Substitutions in an antibody Fv against a bacterial DUF4258 protein

The starting design is an antibody Fv, a heavy chain (HC) variable domain paired with a light chain (LC) one, and its target is a bacterial DUF4258 domain-containing protein, or possibly one domain of it. The Fv has no dependable placement on the target, so we begin without any contacts we can trust. Every structure and outcome here is computed, and none comes from an assay.

Target sequence: MRELVRTGRYVMTIHALDAMEDDELTVFDVERCFLTGRIVERQRDRARREWKYLVEGWLTDGSRAAVIAKVTRTGRLVVLTVYLGETGG

Starting Fv: VH: QVQLVESGGGLVQPGGSLRLSCAASGFTFDDYDMSWVRQAPGKGLEWVSAIDAYFDSTYYADSVKGRFTISRDNSKNTLYLQMNSLRAEDTAVYYCARVQRRRMTQIEIDVWGQGTLVTVSS VL: QSALTQPASVSGSPGQSITISCTGTSSNIGGYGYVSWYQQHPGKAPKLMIYGNSNRPSGVSNRFSGSKSGNTASLTISGLQAGDEADYYCSSYISSTNKLVFGTGTKVEIK

This is the structural model for those sequences.
Amino acid sequence: MRELVRTGRYVMTIHALDAMEDDELTVFDVERCFLTGRIVERQRDRARREWKYLVEGWLTDGSRAAVIAKVTRTGRLVVLTVYLGETGG
Amino acid sequence: QVQLVESGGGLVQPGGSLRLSCAASGFTFDDYDMSWVRQAPGKGLEWVSAIDAYFDSTYYADSVKGRFTISRDNSKNTLYLQMNSLRAEDTAVYYCARVQRRRMTQIEIDVWGQGTLVTVSS
Amino acid sequence: QSALTQPASVSGSPGQSITISCTGTSSNIGGYGYVSWYQQHPGKAPKLMIYGNSNRPSGVSNRFSGSKSGNTASLTISGLQAGDEADYYCSSYISSTNKLVFGTGTKVEIK
């Protein structure tokens, strides 16, 4: 997952882009959340042969955030949405 | 154009079962947490159950835990509530609710259905 | 789970301002912070009026304003109109238990 982020091999859904716009987040904020964060939850979608991830991490300003993403059966990382969290360190 | 339409309410005896359905339209159902909220006649709103988007984790009020099961079918844009072992105190209008999550700790209900009445009476 | 406490009723004259209180605890309003408010006319579904303590959804009049201090949230309706006669509910989310809690409800009457 982090390798896909580091190489820029991911896409955002329209819902994710709207959530980012609503919270004034950039793609760099999402990338930092992945690279600094940890997987809090992981689930297999057996019917689609996909993995879903909840990643909690930090934005560039030090705030907490969560990213929900999936990895498709072809290995593509798709960002489904982003939520802000509490201010943290 | 965003719309939630409940169905499946009715009269049932104590100990009986009902399944409520909520048909969703006008939005991407898969991306939203969903909830059921009920209101007994002449009483206030009571949260009943929720199911999250993406991971389908389920949550229940203590008053219904073990008796009610929330579920969703994203291919049909439909939310369900299976209600078993019904009691008189379950008599209420049941609302389908779309949950808007703006932060990990901030949620609200931004779309409500019109409700379906469940009456549990002998 | 305990409901958030609201007054049973609040009344005002046309054109006046009224305030509805919603009192919780440090584990909901005070601790986890975000309050929403819903308006419900008789026989109708509730409608979201305020979210995130003080934000109005699109289409909600700026006569409705929300605030929070400590364990108490407030909804203020200014320029009171006949169409504001309804029941009002506050709500708060408790992320540690994944529960949503509603207030006891307040009937607003125009005299």

Binder residues are marked HC or LC and are numbered sequentially along each chain, not by an antibody numbering scheme. Each mutant is compared with the parent sequence, meaning the best design up to that point.

What happens with HC D31L and HC Y54I together? They put aliphatic side chains in place of an acid in CDR-H1 and an aromatic ring in CDR-H2, neither of which has a known partner.

Result: The mutant is predicted to bind worse. Its position on the target remains uncertain, and we cannot divide the blame between the substitutions.

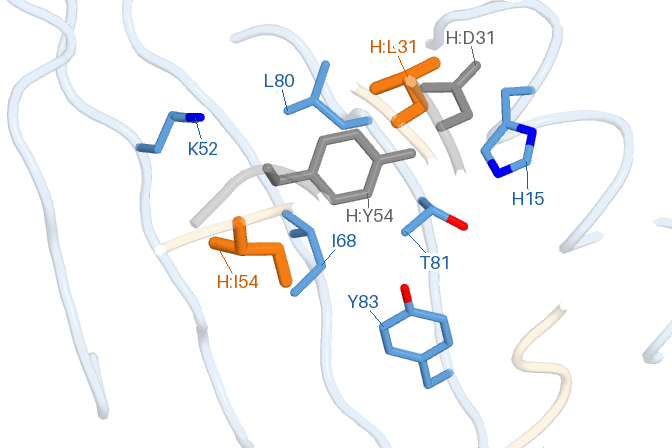
HC Y54I and HC D31L near target H15, K52, I68, L80, T81 and Y83, with old side chains gray, new ones orange and target residues blue. In every panel, a dashed line is a polar contact in that particular model; a bond that most other predictions lack is treated as absent in the text.

Suppose HC Y54F removes only the tyrosine's hydroxyl, while HC R101N puts a short amide in CDR-H3. How does the pair fare, with no established contacts at either position?

Result: It scores below the parent sequence. No reliable pose emerges to show whether the hydroxyl, the charge or both matter.

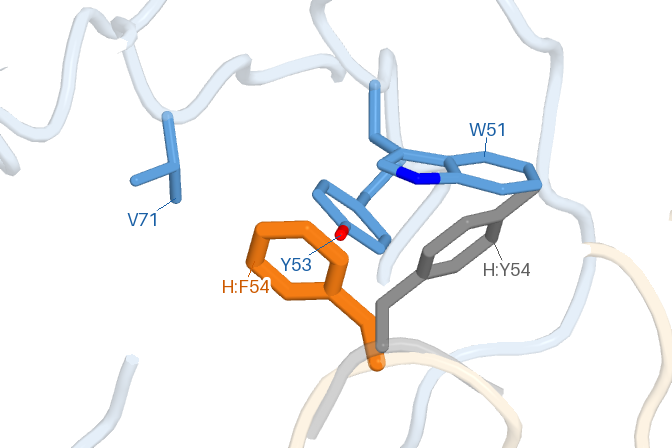
HC Y54F with target W51, Y53 and V71, the old binder overlaid on the new pose.

What about HC Y32L in CDR-H1 combined with HC T105I in CDR-H3? Each trades a hydroxyl-bearing residue, as yet unplaced on the target, for a pure hydrocarbon side chain.

Result: The combination is predicted to impair binding. The Fv still does not settle, so contacts offer no explanation.

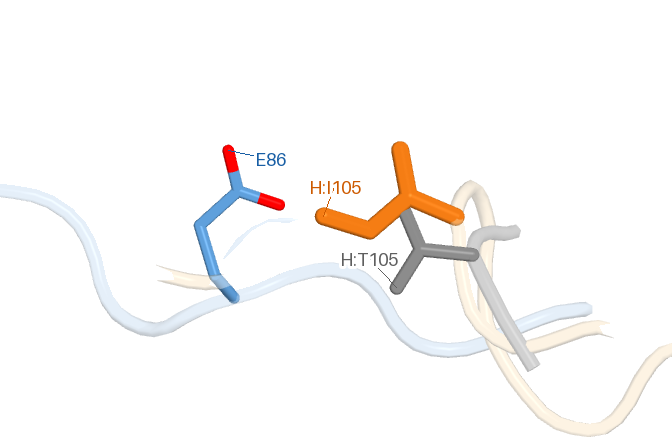
HC T105I beside target E86.

Does HC F55, in CDR-H2, need to be aromatic? We cannot yet say what it touches, and HC F55I keeps it hydrophobic while removing the ring.

Result: This mutant is a poorer predicted binder, again without a firm pose. Because the substitution stands alone, we can infer that hydrophobicity may not be enough here, and that size or shape counts too.

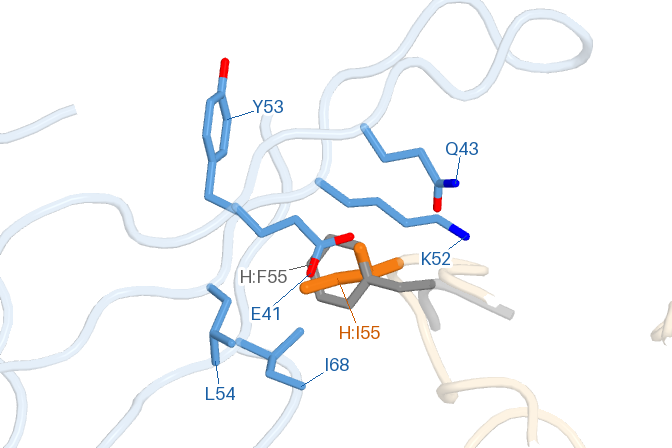
HC F55I with target E41, Q43, K52, Y53, L54 and I68.

What if that ring gains a hydroxyl through HC F55Y, and HC R101S shortens the arginine to a serine? Both old residues still lack assigned partners.

Result: Predicted binding is worse, and the placement stays unresolved. Either substitution could be responsible.

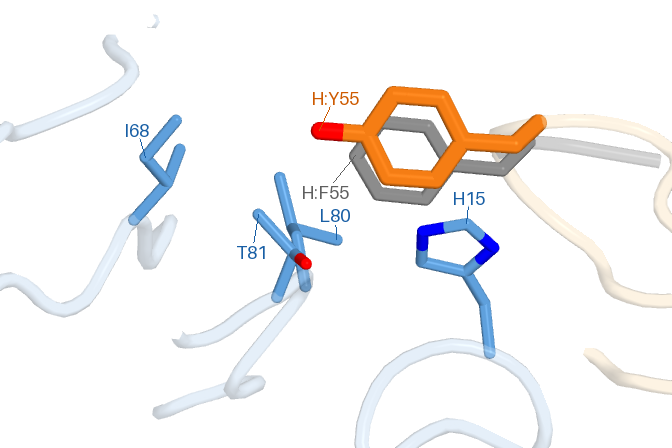
HC F55Y with target H15, I68, L80 and T81, the old binder overlaid on the new pose.

HC R102 is the middle of three consecutive arginines in CDR-H3, and its contacts are undefined. What does HC R102G do by removing the side chain altogether?

Result: It is predicted to impair binding. Glycine may leave the loop too flexible, though there is no trustworthy pose to check that against.

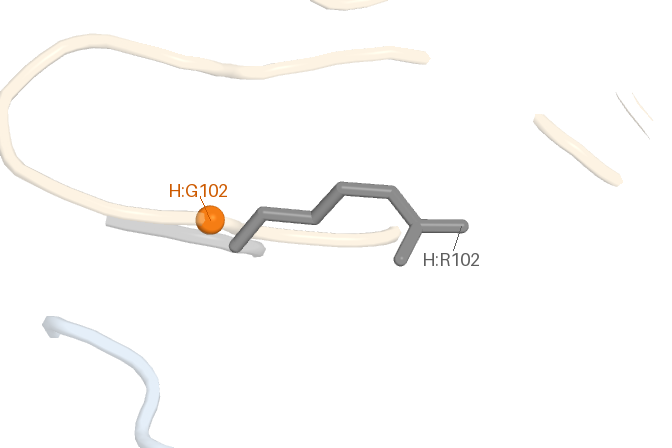
HC R102G, the old binder overlaid on the new pose, with no target residue near enough to draw.

How does HC R101L fare on its own? It exchanges a long, charged side chain with no known contact for a branched, nonpolar one.

Result: The mutant scores below the parent sequence. Its orientation is no more certain, so the cause is unclear.

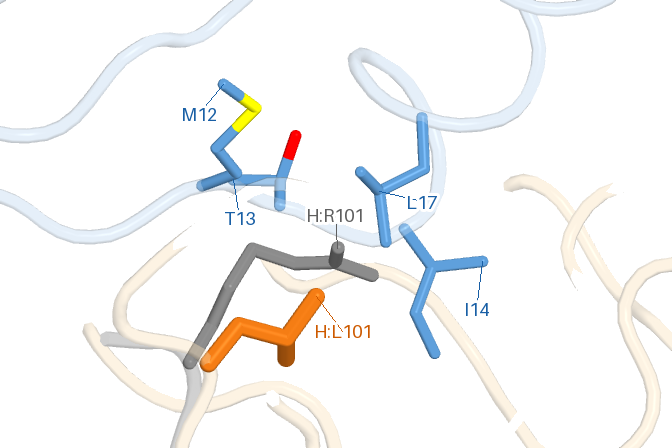
HC R101L with target M12, T13, I14 and L17, the old binder overlaid on the new pose.

And what of an acid in CDR-H2? HC F55D replaces the still unplaced phenyl ring with a small carboxylate.

Result: This one is predicted to bind worse. It has no convincing pose, but together with the isoleucine mutant it suggests that the large ring is useful.

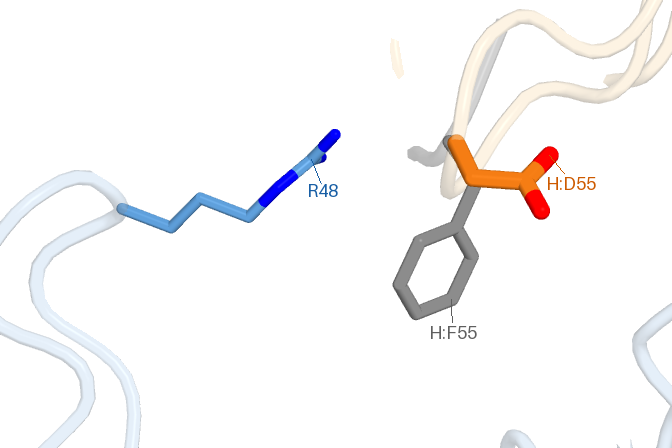
HC F55D with target R48, the old binder overlaid on the new pose.

Will HC R101I behave like the leucine version? It replaces the same unassigned arginine with leucine's isomer, which branches closer to the backbone.

Result: It scores about level with the parent sequence, which stays as it is. The positive charge therefore seems dispensable in this background, but without a settled pose we cannot say why isoleucine is tolerated and leucine is not.

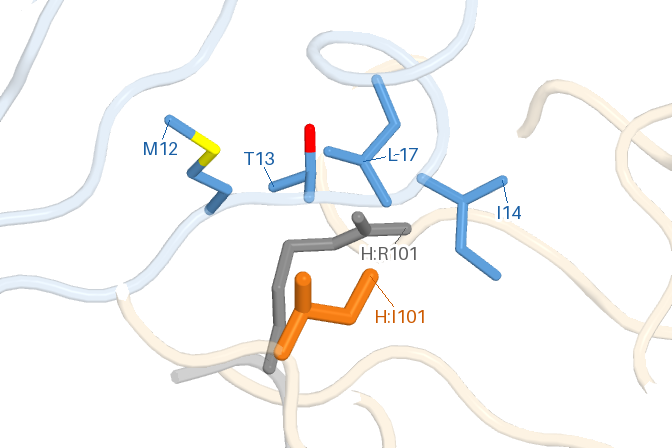
HC R101I with target M12, T13, I14 and L17, the old binder overlaid on the new pose.

What follows from HC R103Y, which turns the third CDR-H3 arginine, also without defined partners, into a neutral aromatic residue?

Result: The mutant is a poorer predicted binder. The complex is too uncertain to supply a reason.

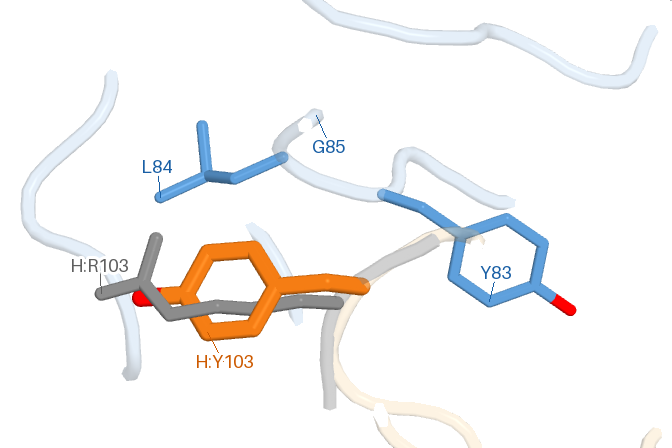
HC R103Y with target Y83, L84 and G85.

Now take HC T105N alone. The CDR-H3 threonine has no established contact, and asparagine keeps the position small and polar while removing the branch next to the backbone. How much does that matter?

Result: The mutant is predicted to bind better and becomes the parent sequence. A credible pose now appears, with HC N105 resting against target E86. Asparagine adopts backbone conformations that threonine and isoleucine disfavor, so it may help the loop fit this end of the target.

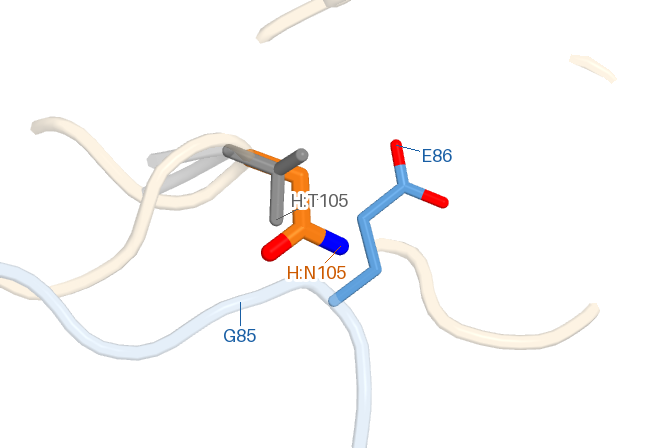
HC T105N with target G85 and E86.

In this pose HC R102 only grazes target D22, D23, Y83 and L84. What does HC R102K change by keeping the positive charge on a slimmer side chain?

Result: Predicted binding is essentially unchanged, and the arginine is retained. The lysine forms a salt bridge with target D23, and its backbone hydrogen-bonds to that of target L84. Perhaps these bonds only repay the cost of displacing water. New contacts in a model need not make a better design.

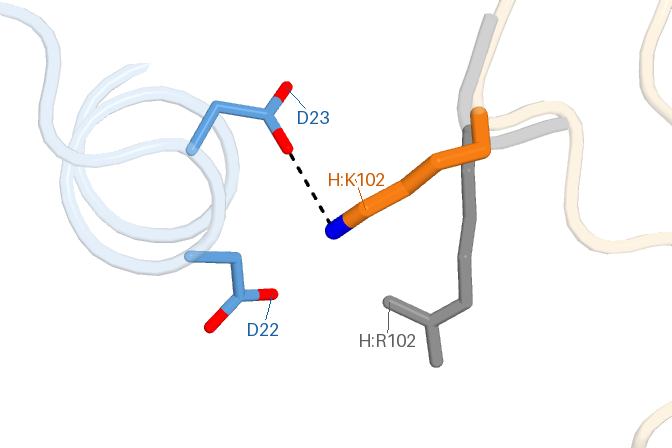
HC R102K with target D22 and D23.

HC D31, in CDR-H1, lies against H15 on a helix of the target. What happens when HC D31Y offers that histidine an aromatic ring in place of an acid?

Result: The mutant is predicted to bind far better, and it is the new parent sequence. HC Y31 also lies against target H15. Elsewhere HC M104 gains contact with target G85, while HC Y32 leaves target H15 and HC N105 leaves target E86. A broad ring plausibly covers the histidine better than a small carboxylate, though the shifts in CDR-H3 may contribute too. The earlier leucine here came with a second substitution, so it does not show whether a ring is required.

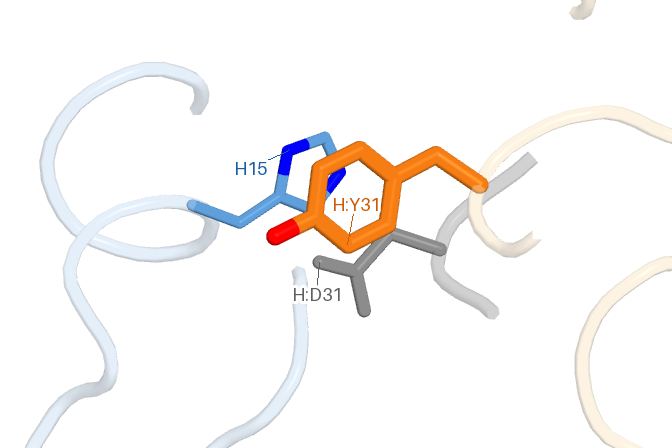
HC D31Y beside target H15.

HC F55 now has a defined place. It sits among the target's strand residues E41, Q43, K52, Y53, L54 and I68, and its backbone hydrogen-bonds to target Q43. What does the small amide of HC F55N do here?

Result: It scores far below the parent sequence, and the Fv no longer holds a reliable pose. The ring probably anchors the loop by covering hydrophobic side chains and the nonpolar stems of polar ones. That fits the losses with isoleucine and aspartate, while tyrosine was never tested alone.

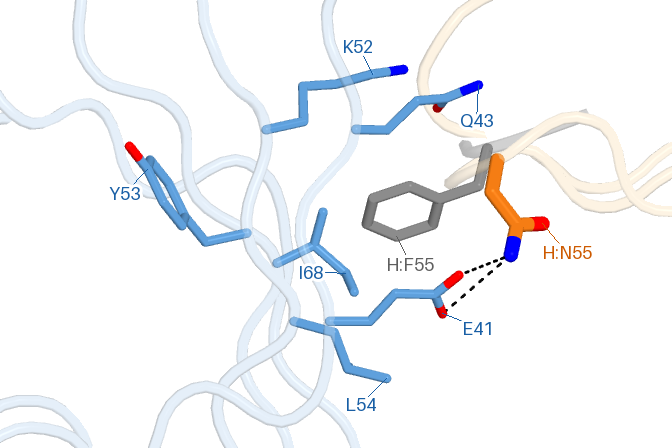
HC F55N with target E41, Q43, K52, Y53, L54 and I68.

Next door, HC Y54 hydrogen-bonds to target H15, makes a backbone hydrogen bond to target K52, and nestles against target I68, L80 and T81. How does HC Y54R, long and positively charged, compare?

Result: This mutant is a far poorer predicted binder, and its placement becomes uncertain. Arginine likely fits badly on a largely nonpolar patch near a lysine, where tyrosine offers both a flat ring and a hydroxyl. The earlier isoleucine and phenylalanine mutants agree with a preference for tyrosine, but each carried another substitution.

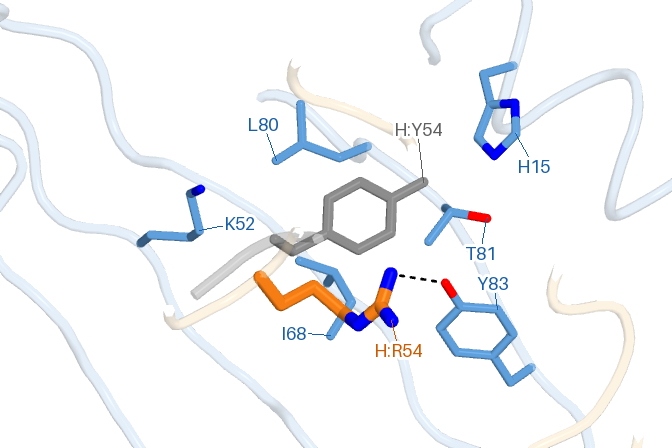
HC Y54R with target H15, K52, I68, L80, T81 and Y83.

HC S57, in CDR-H2, just brushes target E41, and LC N28, in CDR-L1, makes no lasting contact with the target. What do HC S57K and LC N28D do together?

Result: The pair is predicted to improve binding, and both substitutions enter the parent sequence. HC K57 forms a salt bridge with target E41, while LC D28 still has no steady partner. The lysine's reach and charge offer a plausible explanation, but neither substitution is tested alone, so the credit stays with the pair.

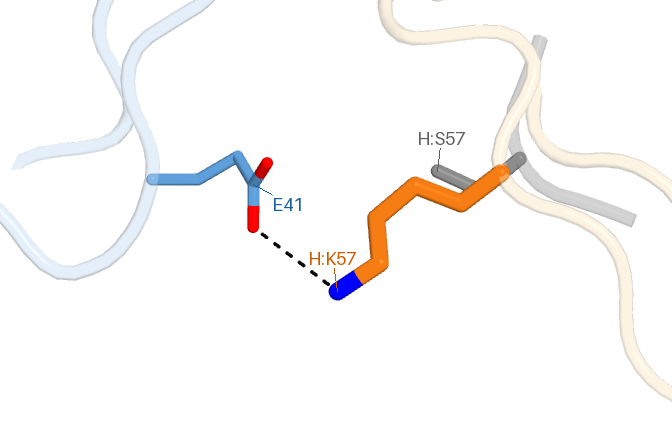
HC S57K with target E41.

HC M104, in CDR-H3, lies across target L54, A66, Y83, G85 and E86, and its backbone hydrogen-bonds to that of target L84. With a glutamate so close, what does HC M104R do?

Result: The substitution is predicted to impair binding greatly. The arginine keeps the backbone bond and the contact with target E86 but loses the other packing, and HC Y54 loses its hydrogen bond to target H15. There are gains: HC Y32 returns to target H15, and HC R102 and HC R103 hydrogen-bond to the backbone of target L84 and G85, respectively. These apparently cannot replace a methionine fitted into a mostly nonpolar site.

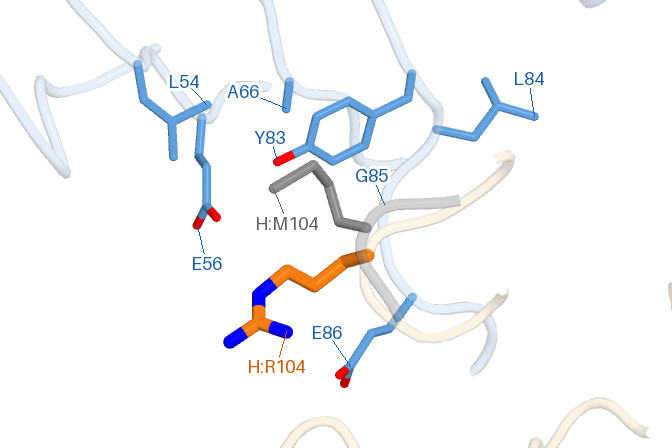
HC M104R with target L54, E56, A66, Y83, L84, G85 and E86.

The best design overall carries HC D31Y, HC S57K, HC T105N and LC N28D. It is predicted to bind far better than the starting design, with moderate confidence in the modelled interface.

Final Fv: VH: QVQLVESGGGLVQPGGSLRLSCAASGFTFDYYDMSWVRQAPGKGLEWVSAIDAYFDKTYYADSVKGRFTISRDNSKNTLYLQMNSLRAEDTAVYYCARVQRRRMNQIEIDVWGQGTLVTVSS VL: QSALTQPASVSGSPGQSITISCTGTSSDIGGYGYVSWYQQHPGKAPKLMIYGNSNRPSGVSNRFSGSKSGNTASLTISGLQAGDEADYYCSSYISSTNKLVFGTGTKVEIK

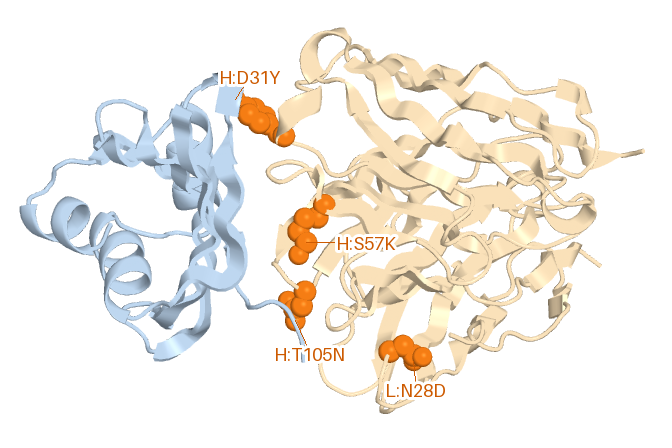
The whole final complex, with the target pale blue, the binder pale orange and side chains that differ from the start as orange spheres.

So what does this target want from a binder? The predictions favor a heavy chain interface with aromatic residues at three positions: HC Y31 against target H15, HC Y54 bonding to that histidine while covering target I68, L80 and T81, and HC F55 on the strands around target Y53, L54 and I68. In CDR-H3 they favor a flexible, nonpolar HC M104 over target L54, A66 and Y83, with its backbone paired to target L84.

Around that core, HC R101 and HC R103 rest on target Y83 and L84, respectively. HC K57 supplies a positive charge for target E41, though its benefit is seen only alongside LC D28. Asparagine is favored over threonine at HC position 105, even though its contact does not persist.

The predictions argue against shrinking HC F55, putting arginine in place of HC Y54 or HC M104, and cutting HC R102 down to glycine. Above all, they discourage trading a well-fitted ring or methionine for extra polar contacts.